Side chain substitutions in a minibinder against an excisionase family protein

The target was a DNA binding domain-containing protein of the excisionase family from Pseudomonas indica.

Target sequence: MKLEELSPAQFVEYPRYISVTRFAELIGLGEQQEIVATWIESGKLPVRRFGKQILVDLEELERRIQQP

Starting binder sequence: MSEIMKILRKLLSKMGPSGRIAVLAFYIAMQMYEDVKEEMEKGEEDEEKRKEEEKLMEILKKLLKRIMRQLIPFLRRMRASQ

Predicted structure:
């Protein structure tokens, strides 16, 4: 995989849930996380609440893009 | 939009974890860009709200360009192999 380039062990398994902060950092919005919050508010970025934490639901997001 | 979705689905099926996240981010950013563009084309908005939408549009354009630059090499390999 060209984008992830050096450490394959870093992404050995694709997680179903990741923190909003980690998602923002992976896509280059670590300094602009308020944009990711806007995506959550609009419903474009699916999340799931686990107690006090809100996590990005990558599986649901993939399902949305895969639907014809 | 339909042509771009077909390309994104092909990329998603061929990329590893980091690349799949980049494809997902492109999809979201593109949808947000289109929504904001449509709202701005309607035109009847408060001046400060319009400035906020323009700022968001610029951020989304820069994000889309950055992610697309990362995706183009994969697109070229897919076309060359087909």
């Amino acid at each position: 995989m060209k984008l992830e380039e050096l450490s394959p062990a870093q992404f050995v398994e694709y997680p179903r849930y990741i923190s909003v902060t980690r998602f923002a950092e992976l896509i280059g919005l670590g300094e602009q996380q308020e944009i990711v919050a806007t995506w959550i508010e609009s419903g474009k970025l699916p999340v799931r609440r686990f107690g006090k934490q809100i996590l990005v639901d990558l599986e649901e997001l993939e399902r949305r893009i895969q639907q014809p | 939009m339909s042509e771009i979705m077909k390309i994104l689905r092909k990329l998603l099926s061929k990329m590893g974890p980091s690349g799949r996240i980049a494809v997902l981010a492109f999809y979201i950013a593109m949808q947000m860009y289109e929504d904001v563009k449509e709202e701005m084309e309607k035109g009847e908005e408060d001046e400060e709200k319009r400035k906020e939408e323009e700022k968001l549009m610029e951020i989304l354009k820069k994000l889309l360009k950055r992610i697309m630059r990362q995706l183009i090499p994969f697109l070229r390999r897919m076309r060359a192999s087909q």

All structures and binding outcomes described here were computed, not measured.

The first design carried P17A in helix 2, and its predicted interaction was about as strong as that of the starting binder. Proline had rested against target F11 and Y14, whereas alanine touched only Y14. The proline ring appeared dispensable, but the substitution was not kept.

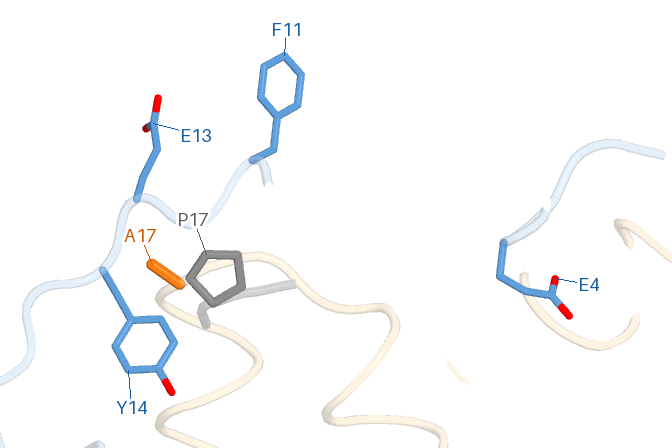
P17A near target F11 and Y14, with the old side chain gray, the new one orange and target residues blue. Here and below, any dashes link polar atoms that lie close in one sampled model; the description keeps to bonds found in a majority of the models.

The effect of M32A, farther along helix 2, was predicted to be beneficial for affinity. Alanine lay against target W39 and K44 just as methionine had, while binder L24 gained contact with target L58 and binder D35 packed against target K44. A methyl group could thus reach the same partners, and removing the extra bulk may have let the helix settle more closely. This became the best design so far.

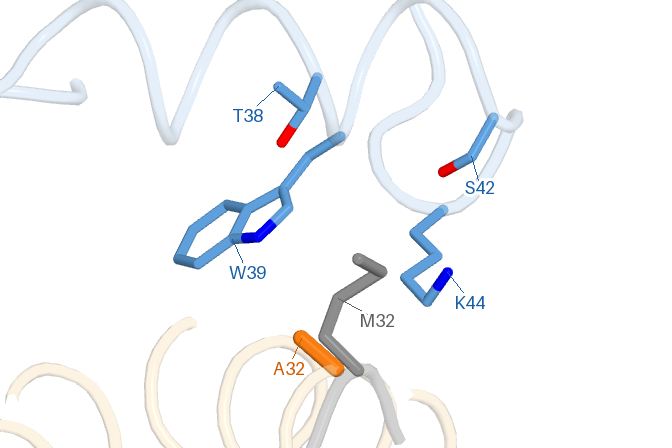
M32A beside target W39 and K44.

With A25R/Q31M/R66F added, the binder was expected to bind far less readily. A25 had touched target I27, Q31 had lain against target K44, and R66 had donated a hydrogen bond to the target backbone at I27. The variant could not be placed reliably, so its contacts were unknown. A long, charged arginine may have fitted poorly beside the nonpolar isoleucine, although no substitution could be blamed individually.

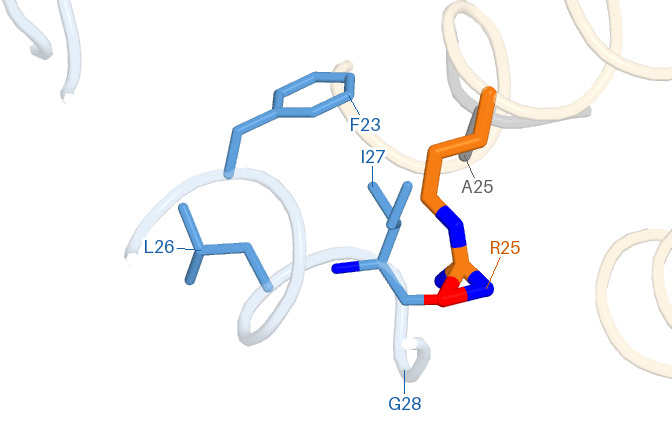
A25R near target F23, L26 and I27.

The modelled interaction of the P17A/S18K/A25G variant gained strength over the best design so far. A17 stayed on target Y14, K18 gave up the contact serine had made with target L6, and G25 only grazed target F23, I27 and W39. The binder shifted, bringing its I21 against target F23 and its I28 against target K44. Glycine usually destabilizes a helix, but here it may have made room for the target's hydrophobic side chains. Its contribution was not isolated, and all three substitutions were carried forward with M32A.

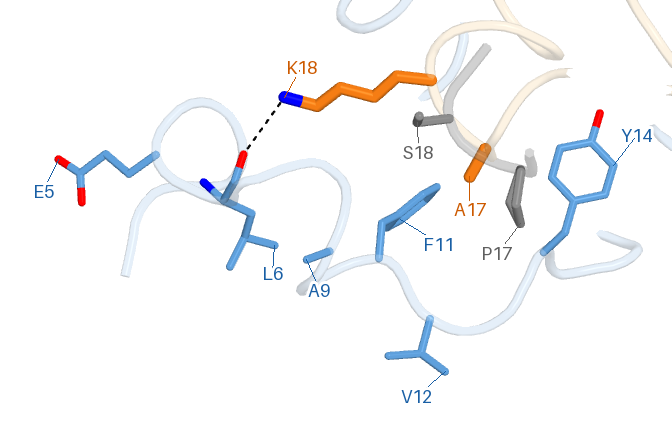
P17A and S18K near target L6, F11 and Y14.

For L63I in helix 3, the computed effect on affinity was detrimental. Leucine had packed against target I27, while isoleucine met target L29 and I35 in a shifted pose. Binder K55, I59 and K62 each lost a contact. Isoleucine branches closer to the backbone than leucine, and that difference in shape may have unsettled the helix in this setting.

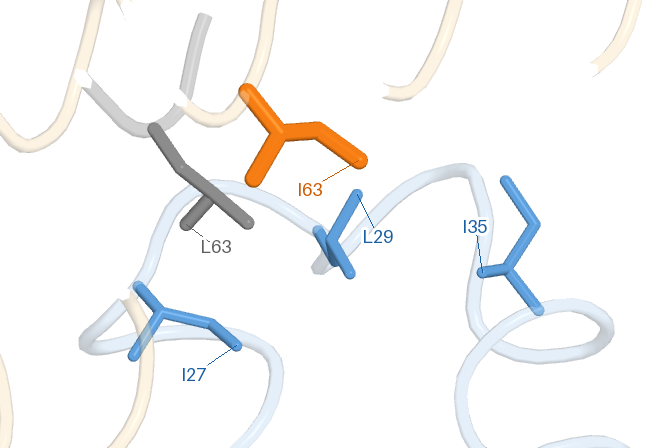
L63I among target I27, L29 and I35, with the old binder laid onto the new pose.

Carrying K18I/A29L/A32Y, the binder was predicted to bind less readily than the best design so far. Position 18 still had no lasting partner, binder L29 touched target W39 as alanine had, and Y32 met target I35 and W39 in place of K44. The binder moved, and its R9 lost a hydrogen bond to the backbone of target Q67. Two larger side chains beside the same tryptophan may have displaced helix 2.

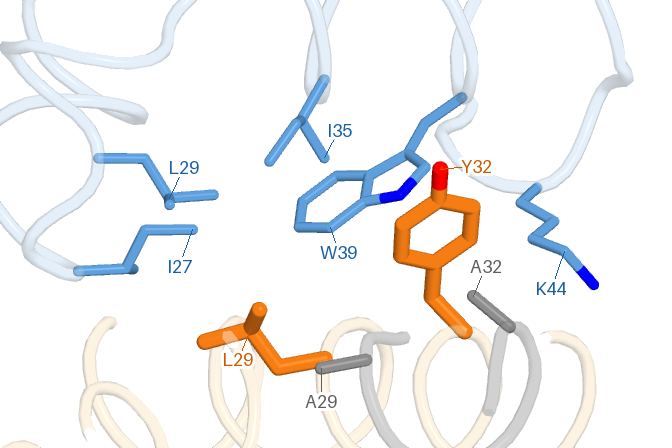
A32Y and A29L near target I35, W39 and K44.

The M5L/R9I/A32L variant lost much of its predicted interaction strength and had no dependable pose. In helix 1, M5 had packed against target I65, and R9 had formed hydrogen bonds to the target backbone at I65 and Q67. An isoleucine side chain cannot make such bonds, and leucine returned bulk to position 32. Either change could have contributed.

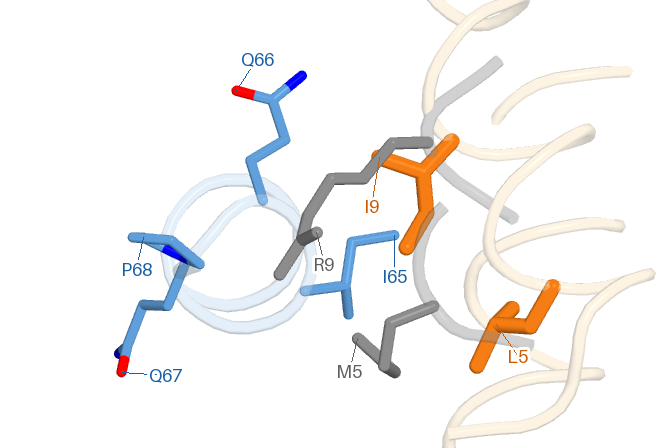
R9I and M5L near target I65, Q66 and Q67.

The expected effect of R9G/R20H/L63Q on affinity was severely detrimental. No trustworthy complex emerged, but the old contacts suggested several causes. Glycine removed the hydrogen-bonding side chain of R9. Histidine, shorter and mostly neutral, was a poor substitute for R20, which had lain on target Y14 and formed a salt bridge with target E62. Glutamine put a polar amide where L63 had touched target I27.

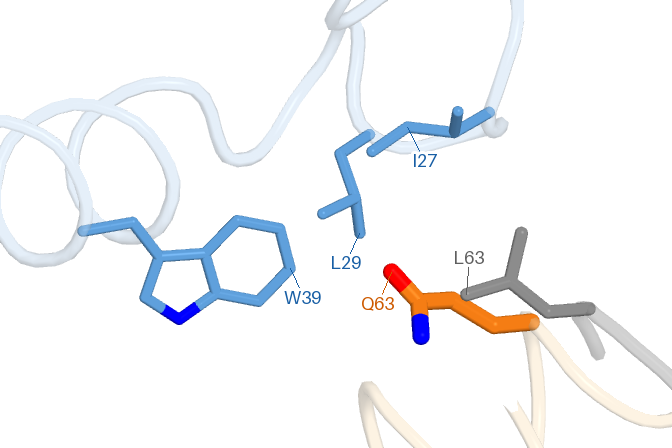
L63Q near target I27, L29 and W39, with the variant laid onto the earlier design's pose.

With M5E/A17S/A32V, the modelled binder bound less readily. Glutamate lost the contact M5 had made with target I65, as might be expected of a charged group facing a hydrocarbon. S17 reached target F11 as well as Y14. V32 exchanged target K44 for W39, and binder I28 and Q31 also left that lysine. The losses at both sites may have outweighed the new contacts.

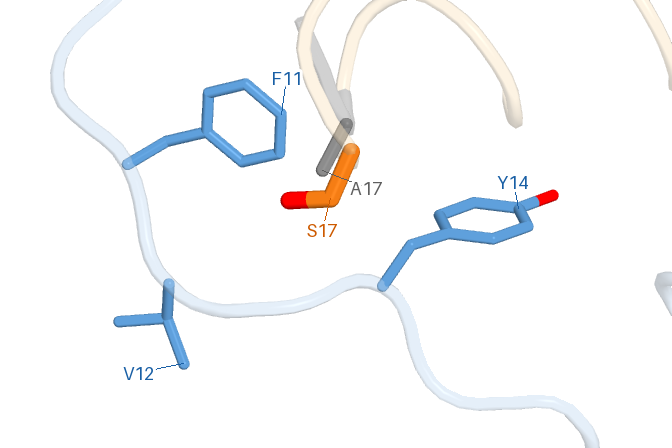
A17S beside target F11, V12 and Y14.

The interaction computed for A32E/L63Y/Q70V was weaker than that of the best design so far. Yet E32 added a hydrogen bond to target W39, Y63 added one to the backbone of target I27, and V70 reached target L3 and L6 where glutamine had had no steady partner. Meanwhile binder K55, I59 and K62 lost contacts. Polar groups must shed water to enter an interface, and the new bonds may not have repaid these costs.

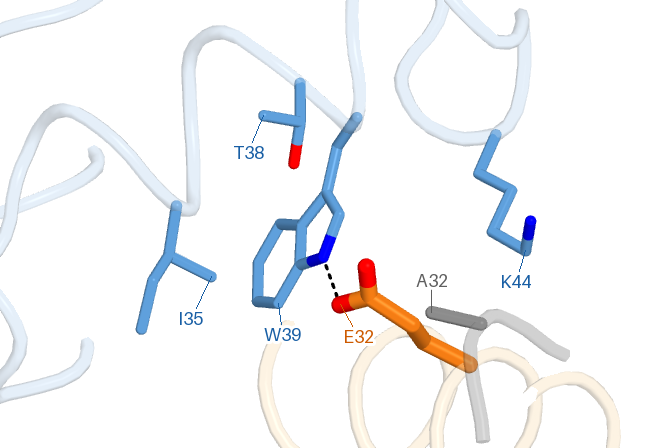
A32E near target I35, W39 and K44.

The predicted effect of A17D/A32L on affinity was strongly detrimental, and the binder could not be positioned with confidence. The two alanines had touched target Y14 and K44, respectively. Aspartate brought a charge beside an aromatic ring, while leucine enlarged a position where trimming had helped. Both designs containing A32L fared very badly, which suggested crowding, though that substitution was never tested alone.

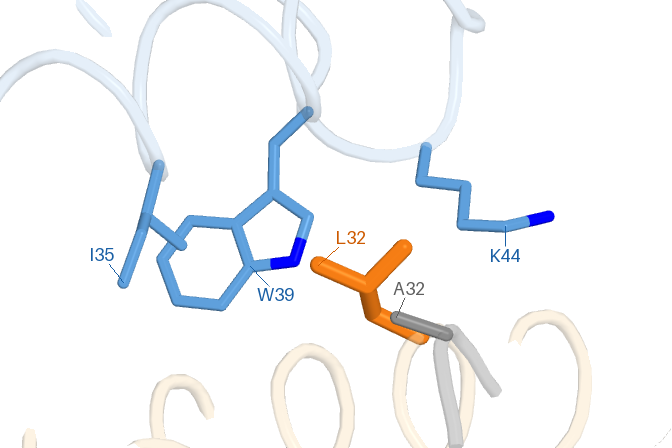
A32L near target I35, W39 and K44.

Given A22L/I28V in helix 2, the binder was expected to bind more readily. L22 brushed target L26 and I27, where alanine had made no steady contact. V28 retained target W39, K44 and L61 but no longer reached F23 or L45. As the pose shifted, binder L24, Y27 and A32 gained target L58, R64 and W39, respectively, although helix 3 lost some contacts. The smaller valine may have let helix 2 seat better, but the two substitutions were not separated. Both joined the best design so far.

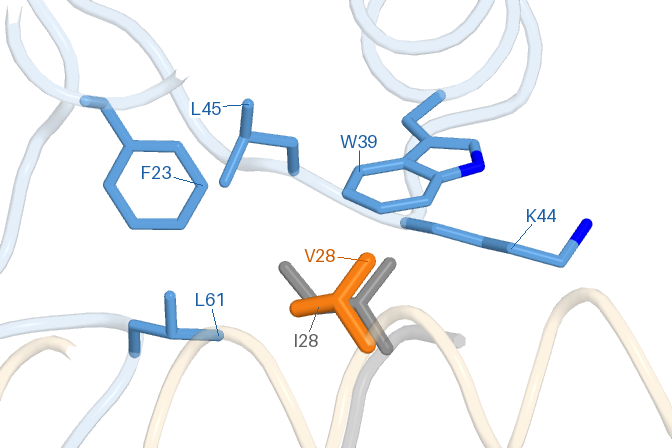
I28V among target F23, W39, K44, L45 and L61.

On this new background, the L63I variant roughly kept the predicted interaction strength. Leucine now lay on target L29, and isoleucine preserved that contact while adding target I35. The helix 3 contacts lost with the earlier L63I were already absent, which may explain why the same substitution was now tolerated. Leucine was retained.

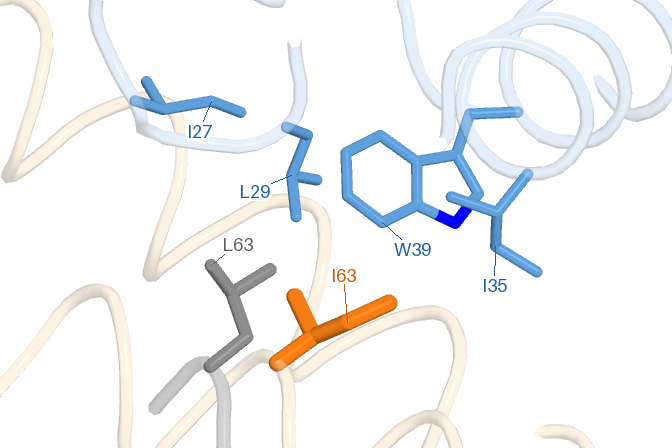
L63I near target I27, L29, I35 and W39.

For L12V/L63Y/R66L, the modelled effect on affinity was detrimental. V12 still touched target E62, and Y63 kept target L29 while adding packing and a backbone hydrogen bond at target I27. L66 lost arginine's hydrogen bond to the backbone of target G28, and binder L24 and Y27 parted from target L58 and R64. The bulky tyrosine may have gained its contacts at the expense of helix 2.

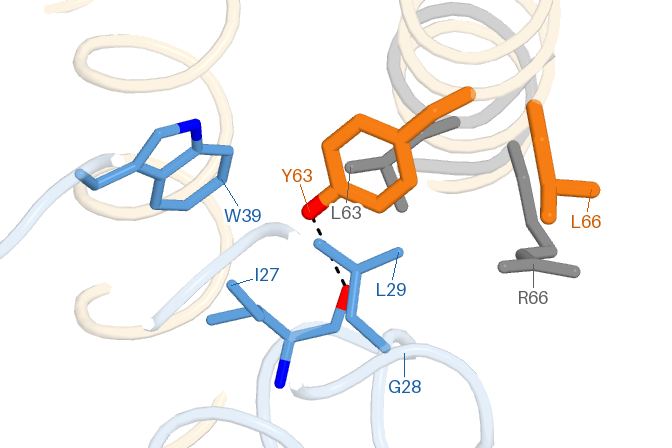
L63Y and R66L near target I27, G28 and L29.

With R77K, the binder was predicted to bind about as before. Neither residue made lasting contact with the target from this site late in helix 3, and the positive charge was conserved. The substitution was not adopted.

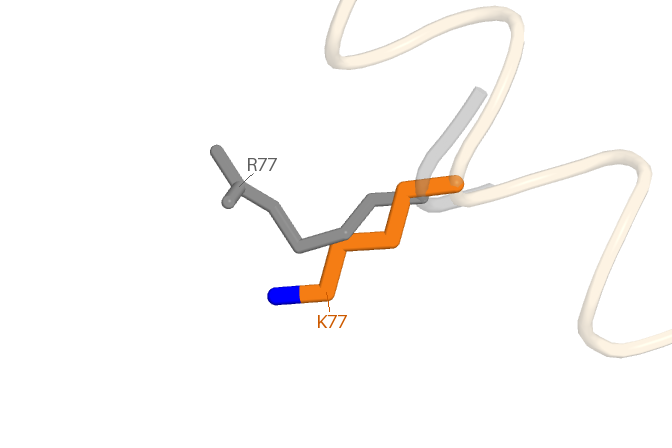
R77K, with no target residue close enough to be drawn.

The computed interaction of the R66N variant about matched that of the best design so far. The shorter asparagine lost the hydrogen bond to the backbone of target G28 and found no other partner. That bond therefore seemed to contribute little, making its loss an unlikely sole cause of the L12V/L63Y/R66L result. Arginine stayed.

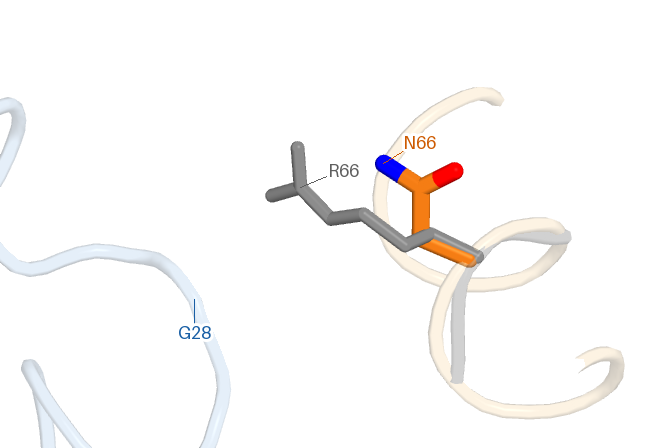
R66N near target G28.

The best design overall was the one obtained with A22L/I28V, and it carried P17A/S18K/A22L/A25G/I28V/M32A in all. It was predicted to bind far better than the starting binder, and its interface was modelled with confidence.

Final binder sequence: MSEIMKILRKLLSKMGAKGRILVLGFYVAMQAYEDVKEEMEKGEEDEEKRKEEEKLMEILKKLLKRIMRQLIPFLRRMRASQ

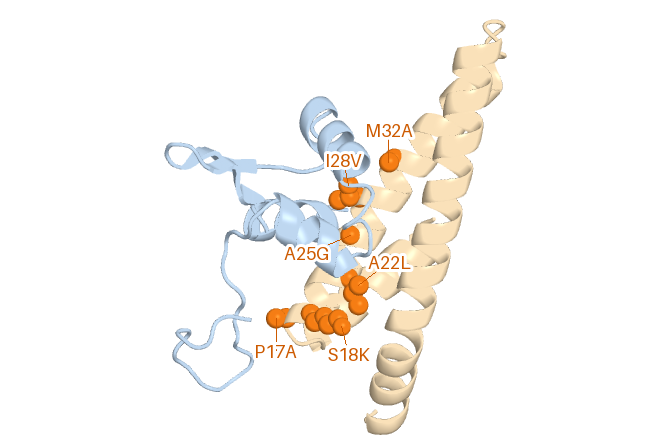
The whole final complex, with the target pale blue, the binder pale orange and side chains that differ from the start as orange spheres.

The predictions favored an interface built around a largely hydrophobic face of helix 2. Binder I21 covered target F23 and L26, L24 met target L58, L61 and E62, Y27 met target L61, R64 and I65, and V28 met target W39, K44 and L61. Small side chains suited the surrounding positions, most clearly alanine at 32, with glycine at 25 and valine at 28 supported only in combinations. Binder M5 and L8 supplied nonpolar cover for target I65, while binder L56, I59 and L63 did the same for target I35 and L29.

The favored designs also kept salt bridges from binder R20 and D35 to target E62 and K44, and hydrogen bonds from binder R9 to the target backbone. The changes to avoid, judged from designs with several substitutions, were bulk at binder positions 25, 29 and 32, negative charge at 5 or 17, replacement of R9 or R20, and a polar or aromatic side chain at 63. For this target, predicted affinity appeared to depend more on the close fit of helix 2 than on extra contacts from larger side chains.